Changing a nanobody at its interface with a DUF1871 protein

The starting design is a 123-residue nanobody that meets its target, a DUF1871 family protein from Roseateles sp., with all three CDR loops and part of its framework. The effects described here come from structures predicted and evaluated at the interface by computer, not from measurements.

The target sequence is: MNSGLHYDQALAIVGSAIQAWDPFGLAADGAPPDEYAQEVASIVARIPRCRSEAELAAAISGVFTESFESDTFTVANCSEPARRAYTGLVGAGLLQPA

The starting nanobody is: QVQLVESGGGLVQAGGSLRLSCAASGRTFSIFYMGWFRQAPGKERESVAAIRWRGGGTHYADSVKGRFTISRDNSKNTVYLQMNSLKPEDTAVYYCAALAPPTDPPGGYYDYWGQGTQVTVSS

Co-folded model of the target and the binder:
Amino acid sequence: MNSGLHYDQALAIVGSAIQAWDPFGLAADGAPPDEYAQEVASIVARIPRCRSEAELAAAISGVFTESFESDTFTVANCSEPARRAYTGLVGAGLLQPA
Amino acid sequence: QVQLVESGGGLVQAGGSLRLSCAASGRTFSIFYMGWFRQAPGKERESVAAIRWRGGGTHYADSVKGRFTISRDNSKNTVYLQMNSLKPEDTAVYYCAALAPPTDPPGGYYDYWGQGTQVTVSS
């Protein structure tokens, strides 16, 4: 992949935001730092279509809803990890605000 | 609601093996994770192993890696803990737990717990 550096940066930024969020509290139970790697990769794949924090929250919401087959991951419930990831992605030049 | 029943505990000599079972019943479709925890007298309860109900991802405490294996049989709604190369420090009450939060917001803790099964490892 010719864009592997940008992809790896995006994985790190989104991964950090999802780990900080830790919606099931699994870090305290010894879960590895890549526990949510499937979800992180799916979110990163949606970044090219995201132009705002709200669109990133919708991406996170959609990925977690699908992964866990649960309607508790509303856009509102995903706003904190979205804000953290958005700030990091914009700061790294991996997401350009509209 | 989810109900959990453990079985398979007992007394075993150091170096031996045991297999614990945890049968889940009730609203099992809402389970996200199943886990095994243990508590020795005078110690805090600690996580031993966990498995993602969908997708099958697993993780283990460092003290049991390579010796314990968590697995599941979704057709029987049952989770297993195969414990090999047992040591006296593995002596504890072992609890099965399910993470199945029913409502908003997402997150929480293992909400459903079995009554526990004693594992005693003698030297």

Numbering runs sequentially along each chain rather than following an antibody scheme. The nanobody's F32, Y33 and L99 gather around the target's F24, which sits in a loop. Further along that loop, target D29 meets framework residues F37 and S47. In CDR2, R52 and R54 form salt bridges with target E39 and E69, while CDR3 reaches target P23, F73 and N77. This design is the first lead, and each change below is made to the nanobody.

The first mutant is P106T, at a CDR3 proline that rests against target F73 and N77. Against the current lead, the predicted outcome is a large loss. The mutant has no reliable placement on the target, so there are no new contacts to read. Proline restricts the backbone, and threonine may leave the loop too loose to hold its shape.

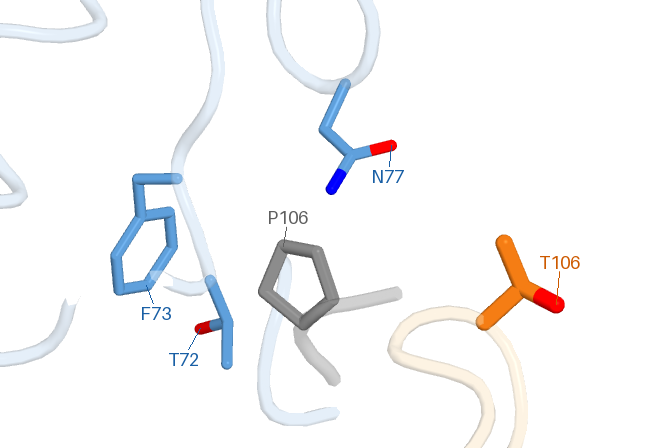
P106T overlaid on the lead's pose near target T72, F73 and N77, with the old side chain gray, the new one orange and target residues blue. Here and below, any dashes link polar atoms that lie close in one sampled model; the description keeps to bonds found in a majority of the models.

Y33F removes the hydroxyl from a CDR1 tyrosine that lies against target F24, L26 and E35 and hydrogen bonds to E35. Introduce it and what you get is a steep decline in predicted binding. The complex becomes uncertain even though the ring is kept, which suggests that the hydroxyl's bond to E35 is an important anchor.

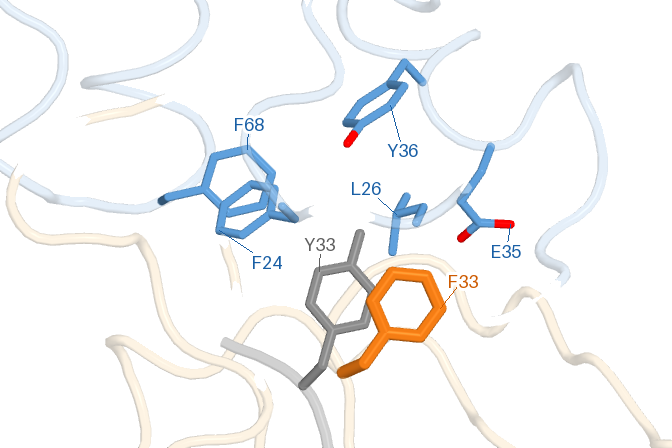
Y33F with target F24, L26, E35, Y36 and F68.

Y33G with P106F strips away that tyrosine's side chain and puts an aromatic ring in place of the proline beside target F73 and N77. What the pair does to modelled binding is weaken it severely. No convincing arrangement emerges. Either change could be responsible, since one gives up the ring and hydroxyl and the other gives up the proline's stiffness.

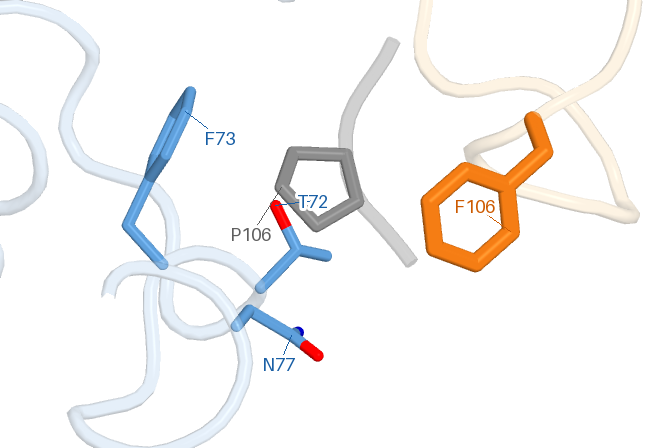
P106F overlaid on the lead's pose, with target T72, F73 and N77.

L99F and G107L both add bulk to CDR3. L99 touches target F24, and G107 makes a backbone-to-backbone hydrogen bond with target P23. For this mutant, we'd expect binding to be far weaker than the current lead's. Its position on the target is unresolved. Crowding is plausible at either site, particularly where glycine lets the two backbones approach closely.

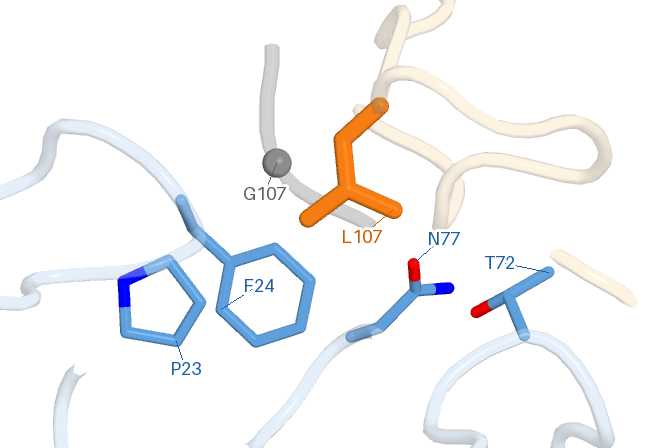
G107L overlaid on the lead's pose, with target P23, F24, T72 and N77.

F32I puts a smaller, branched side chain in CDR1, where phenylalanine contacts target F24, F68 and S70. Toward the target, this mutant is predicted to be the stronger binder. Isoleucine keeps F24 and F68 but lets go of S70, which the nanobody's P101 picks up. P102 also gains a backbone hydrogen bond to target T72, and P106 reaches target W21. Removing the ring may give CDR3 room to settle. F32I is carried forward as the current lead.

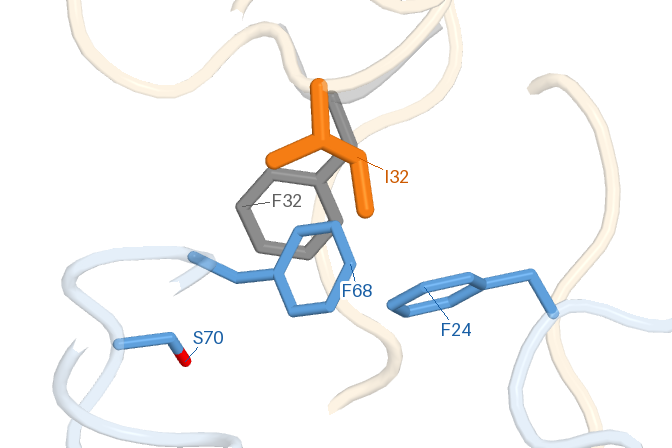
F32I with target F24, F68 and S70.

Y33P with Y109F replaces the tyrosine bonded to target E35, along with a CDR3 tyrosine that only grazes target F24 and D29. Carrying both, the nanobody is predicted to be a much weaker binder than the current lead. It finds no dependable fit. Y33P is the likelier cause, as it removes the ring and hydroxyl and constrains the backbone, but the two changes are not separated.

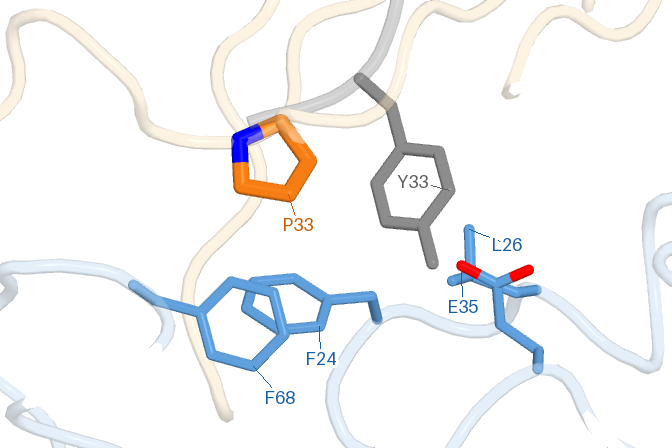
Y33P with target F24, L26, E35 and F68.

Y33E puts an acid where the tyrosine meets target F24, L26 and E35. Its computed outcome, with the current lead as the point of comparison, is a heavy loss. The model cannot place it with confidence. Glutamate is probably a poor partner both for the hydrophobic pair and for the like-charged E35.

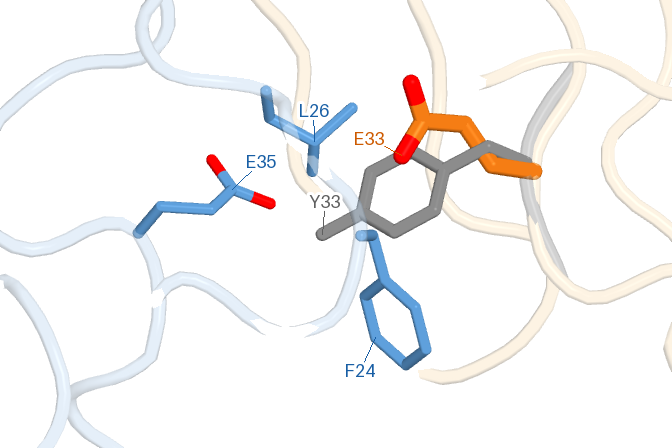
Y33E overlaid on the lead's pose, with target F24, L26 and E35.

P105D alters a CDR3 proline nestled against target T72, F73 and N77. Make this change and you get a sharp decline in predicted binding, with no trustworthy structure for the complex. Aspartate likely loosens the loop while bringing a charge to a partly aromatic surface.

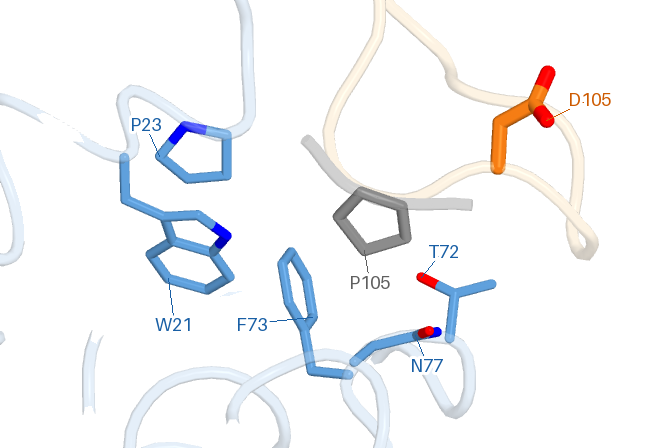
P105D overlaid on the lead's pose, with target W21, P23, T72, F73 and N77.

R52N and L99S shorten two side chains. R52 forms the salt bridge with target E39 and leans on Q38 and F68, while L99 touches target F24. Together they weaken modelled binding greatly. The docking is left in doubt. Asparagine cannot make a salt bridge and serine offers little hydrophobic surface, so either could explain the result.

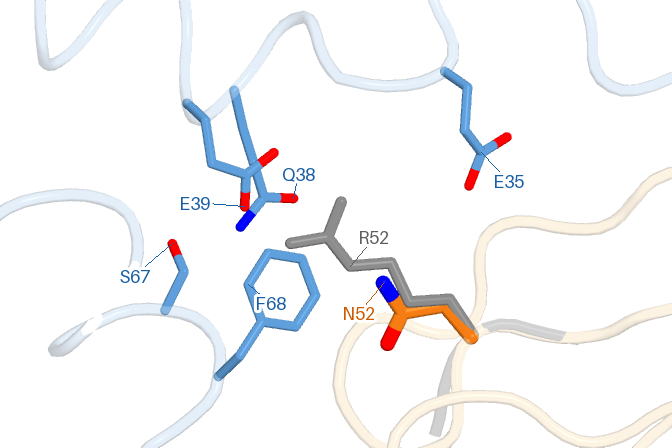
R52N overlaid on the lead's pose, with target E35, Q38, E39, S67 and F68.

I32R with Y109T changes the isoleucine against target F24 and F68, and the tyrosine that skims F24 and D29. Here we'd expect binding to be stronger than the current lead's. R32 keeps both aromatic contacts and adds hydrogen bonds to the backbone of target F68 and E69, while T109 just brushes D29. Elsewhere, Y33 gains target F68 and P101 gains F24, though G108 loses a backbone bond to P23.

Arginine seems suited to this spot, with a slender stem for the rings and a polar tip for the backbone beyond them. Still, the credit belongs to the pair, and both changes pass into the current lead.

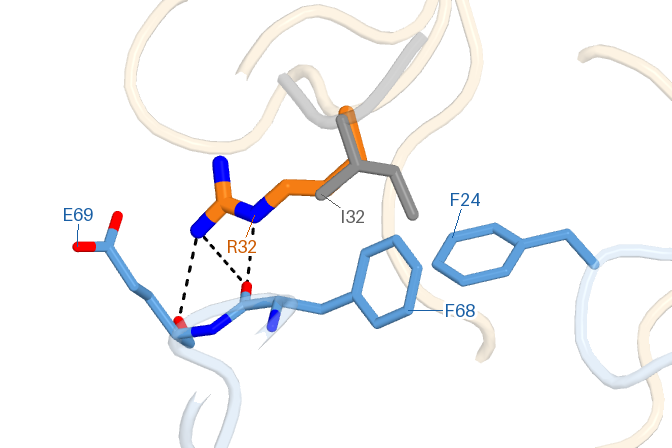
I32R with target F24, F68 and E69.

L99N with G107I changes the leucine, now touching target F24 and L26, and the glycine bonded to target P23. Built from the current lead, this mutant is predicted to be by far the weaker binder. No clear binding mode appears. A polar amide may sit badly on the hydrophobic patch, or isoleucine may obstruct the backbone contact.

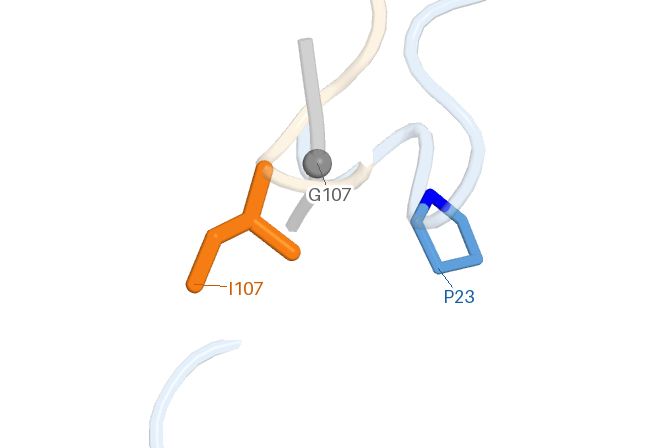
G107I overlaid on the lead's pose, with target P23.

Y33G and A100G remove two side chains. Y33 now contacts target F24, L26, E35 and F68, whereas A100 in CDR3 hardly reaches F24. Carrying these, the nanobody is expected to bind far more weakly than the current lead. Its pose is indeterminate. Losing the tyrosine is probably enough, although an extra glycine could also slacken CDR3.

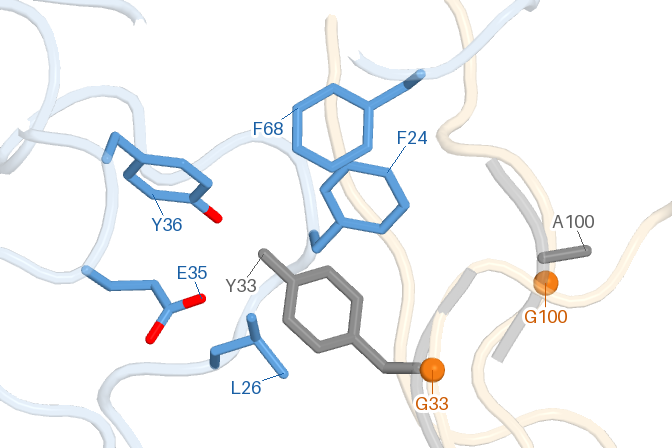
Y33G and A100G overlaid on the lead's pose, with target F24, L26, E35, Y36 and F68.

D104H and T109S change CDR3 residues in faint contact with target N77 and D29, respectively. The predicted binding outcome against the current lead is a wash. H104 hydrogen bonds to N77 and S109 to D29, so the contacts alone don't explain the lack of a gain. Perhaps these bonds merely replace ones to water. Neither change is kept.

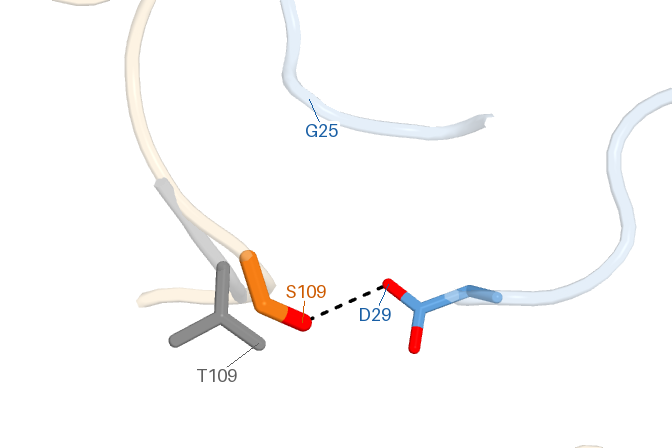
T109S with target G25 and D29.

P106Y places a large ring where the proline now lies against target W21 and P23. Introduce it and the result is a major decline in computed binding. Y106 touches target E80 instead, P105 loses target F73, and G107 loses its backbone bond to P23. R52 gains a salt bridge with target E35 and R54 a contact with E69, evidently without compensating. As with threonine, giving up the proline seems to disturb the shape of CDR3.

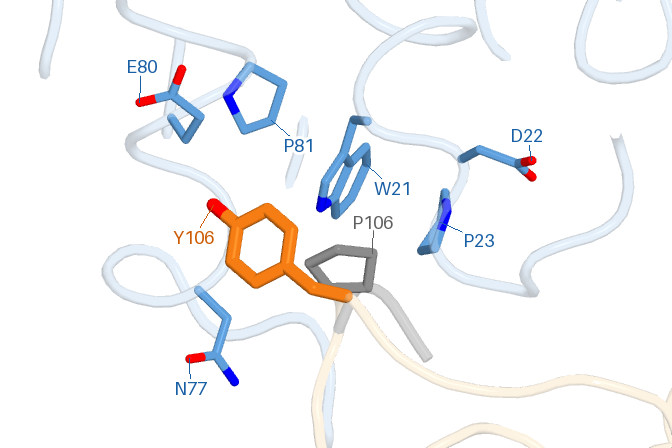
P106Y with target W21, D22, P23, N77, E80 and P81.

Y33D with P106R puts charges in place of the tyrosine bonded to target E35 and the proline against W21 and P23. What this does to predicted binding is weaken it drastically. The partners have no well-defined arrangement. Aspartate may repel E35 and arginine may unsettle the loop, and their shares cannot be told apart.

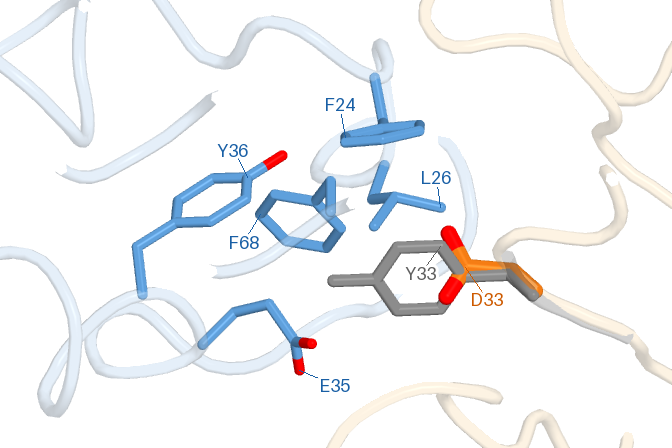
Y33D overlaid on the lead's pose, with target F24, L26, E35, Y36 and F68.

P105D with P106H replaces adjacent prolines. Both contact target W21 and P23, and P105 also meets F73 and N77. For this mutant, we'd expect binding to fall far below the current lead's. The modelled complex is too uncertain to interpret, but the result fits the idea that this stretch needs compact, rigid residues.

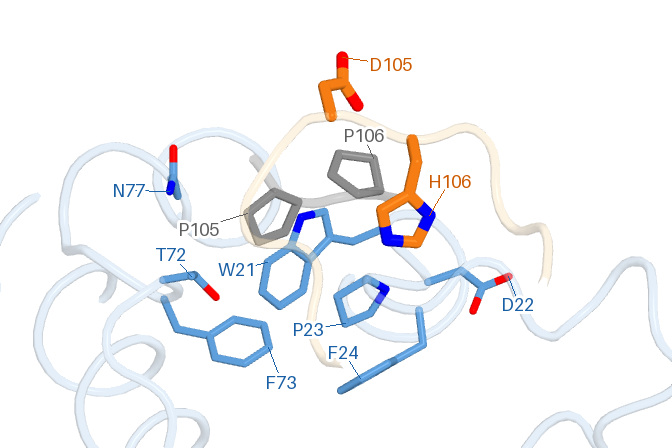
P105D and P106H overlaid on the lead's pose, with target W21, D22, P23, F24, T72, F73 and N77.

R52K keeps the positive charge of the arginine that pairs with target E39 and rests on F68. Set beside the current lead, this mutant is predicted to be much the weaker binder. It too lacks a credible placement. Charge alone appears insufficient: arginine's longer reach and flat, branched tip may be needed to engage the acid and the ring together.

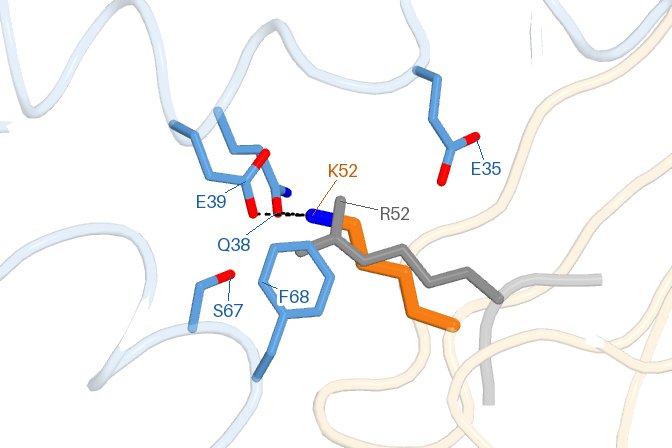
R52K overlaid on the lead's pose, with target E35, Q38, E39, S67 and F68.

The best design overall carries F32R, reached by way of isoleucine, and Y109T. It is predicted to bind far better than the start, with moderate confidence in its modelled interface.

Its sequence is: QVQLVESGGGLVQAGGSLRLSCAASGRTFSIRYMGWFRQAPGKERESVAAIRWRGGGTHYADSVKGRFTISRDNSKNTVYLQMNSLKPEDTAVYYCAALAPPTDPPGGTYDYWGQGTQVTVSS

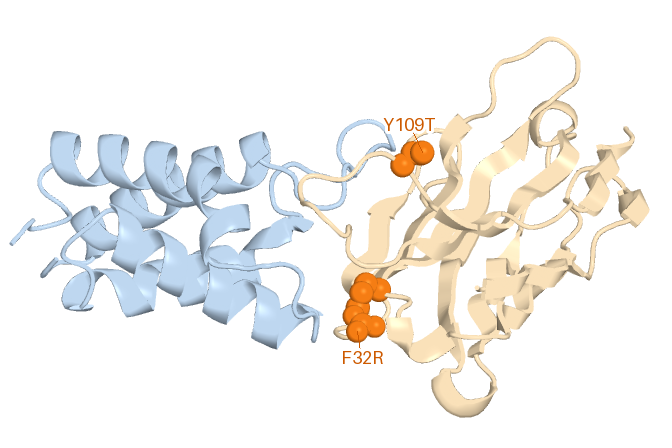
The whole final complex, with the target pale blue, the nanobody pale orange and the side chains that differ from the start as orange spheres.

For this target, the predictions favor a binder that covers the hydrophobic patch of F24, L26 and F68 and bonds to the polar groups around it. That means tyrosine at nanobody position 33, with its hydroxyl on target E35, and arginine at 52 for target E39. At 32, isoleucine is preferred to phenylalanine, and arginine does better still when paired with T109. Framework residues F37 and S47 hold target D29, though neither was varied.

In CDR3, the predictions favor prolines at 105 and 106 against target W21 and P23. Leucine at 99 and glycine at 107 also look worth keeping, although they were only changed alongside other residues. Positions 104 and 109 appear more forgiving, but adding hydrogen bonds there brings no predicted gain. The things to avoid are acids at 33 or 105, bulk in the 106 to 107 stretch, and the assumption that conservative changes such as Y33F and R52K are safe.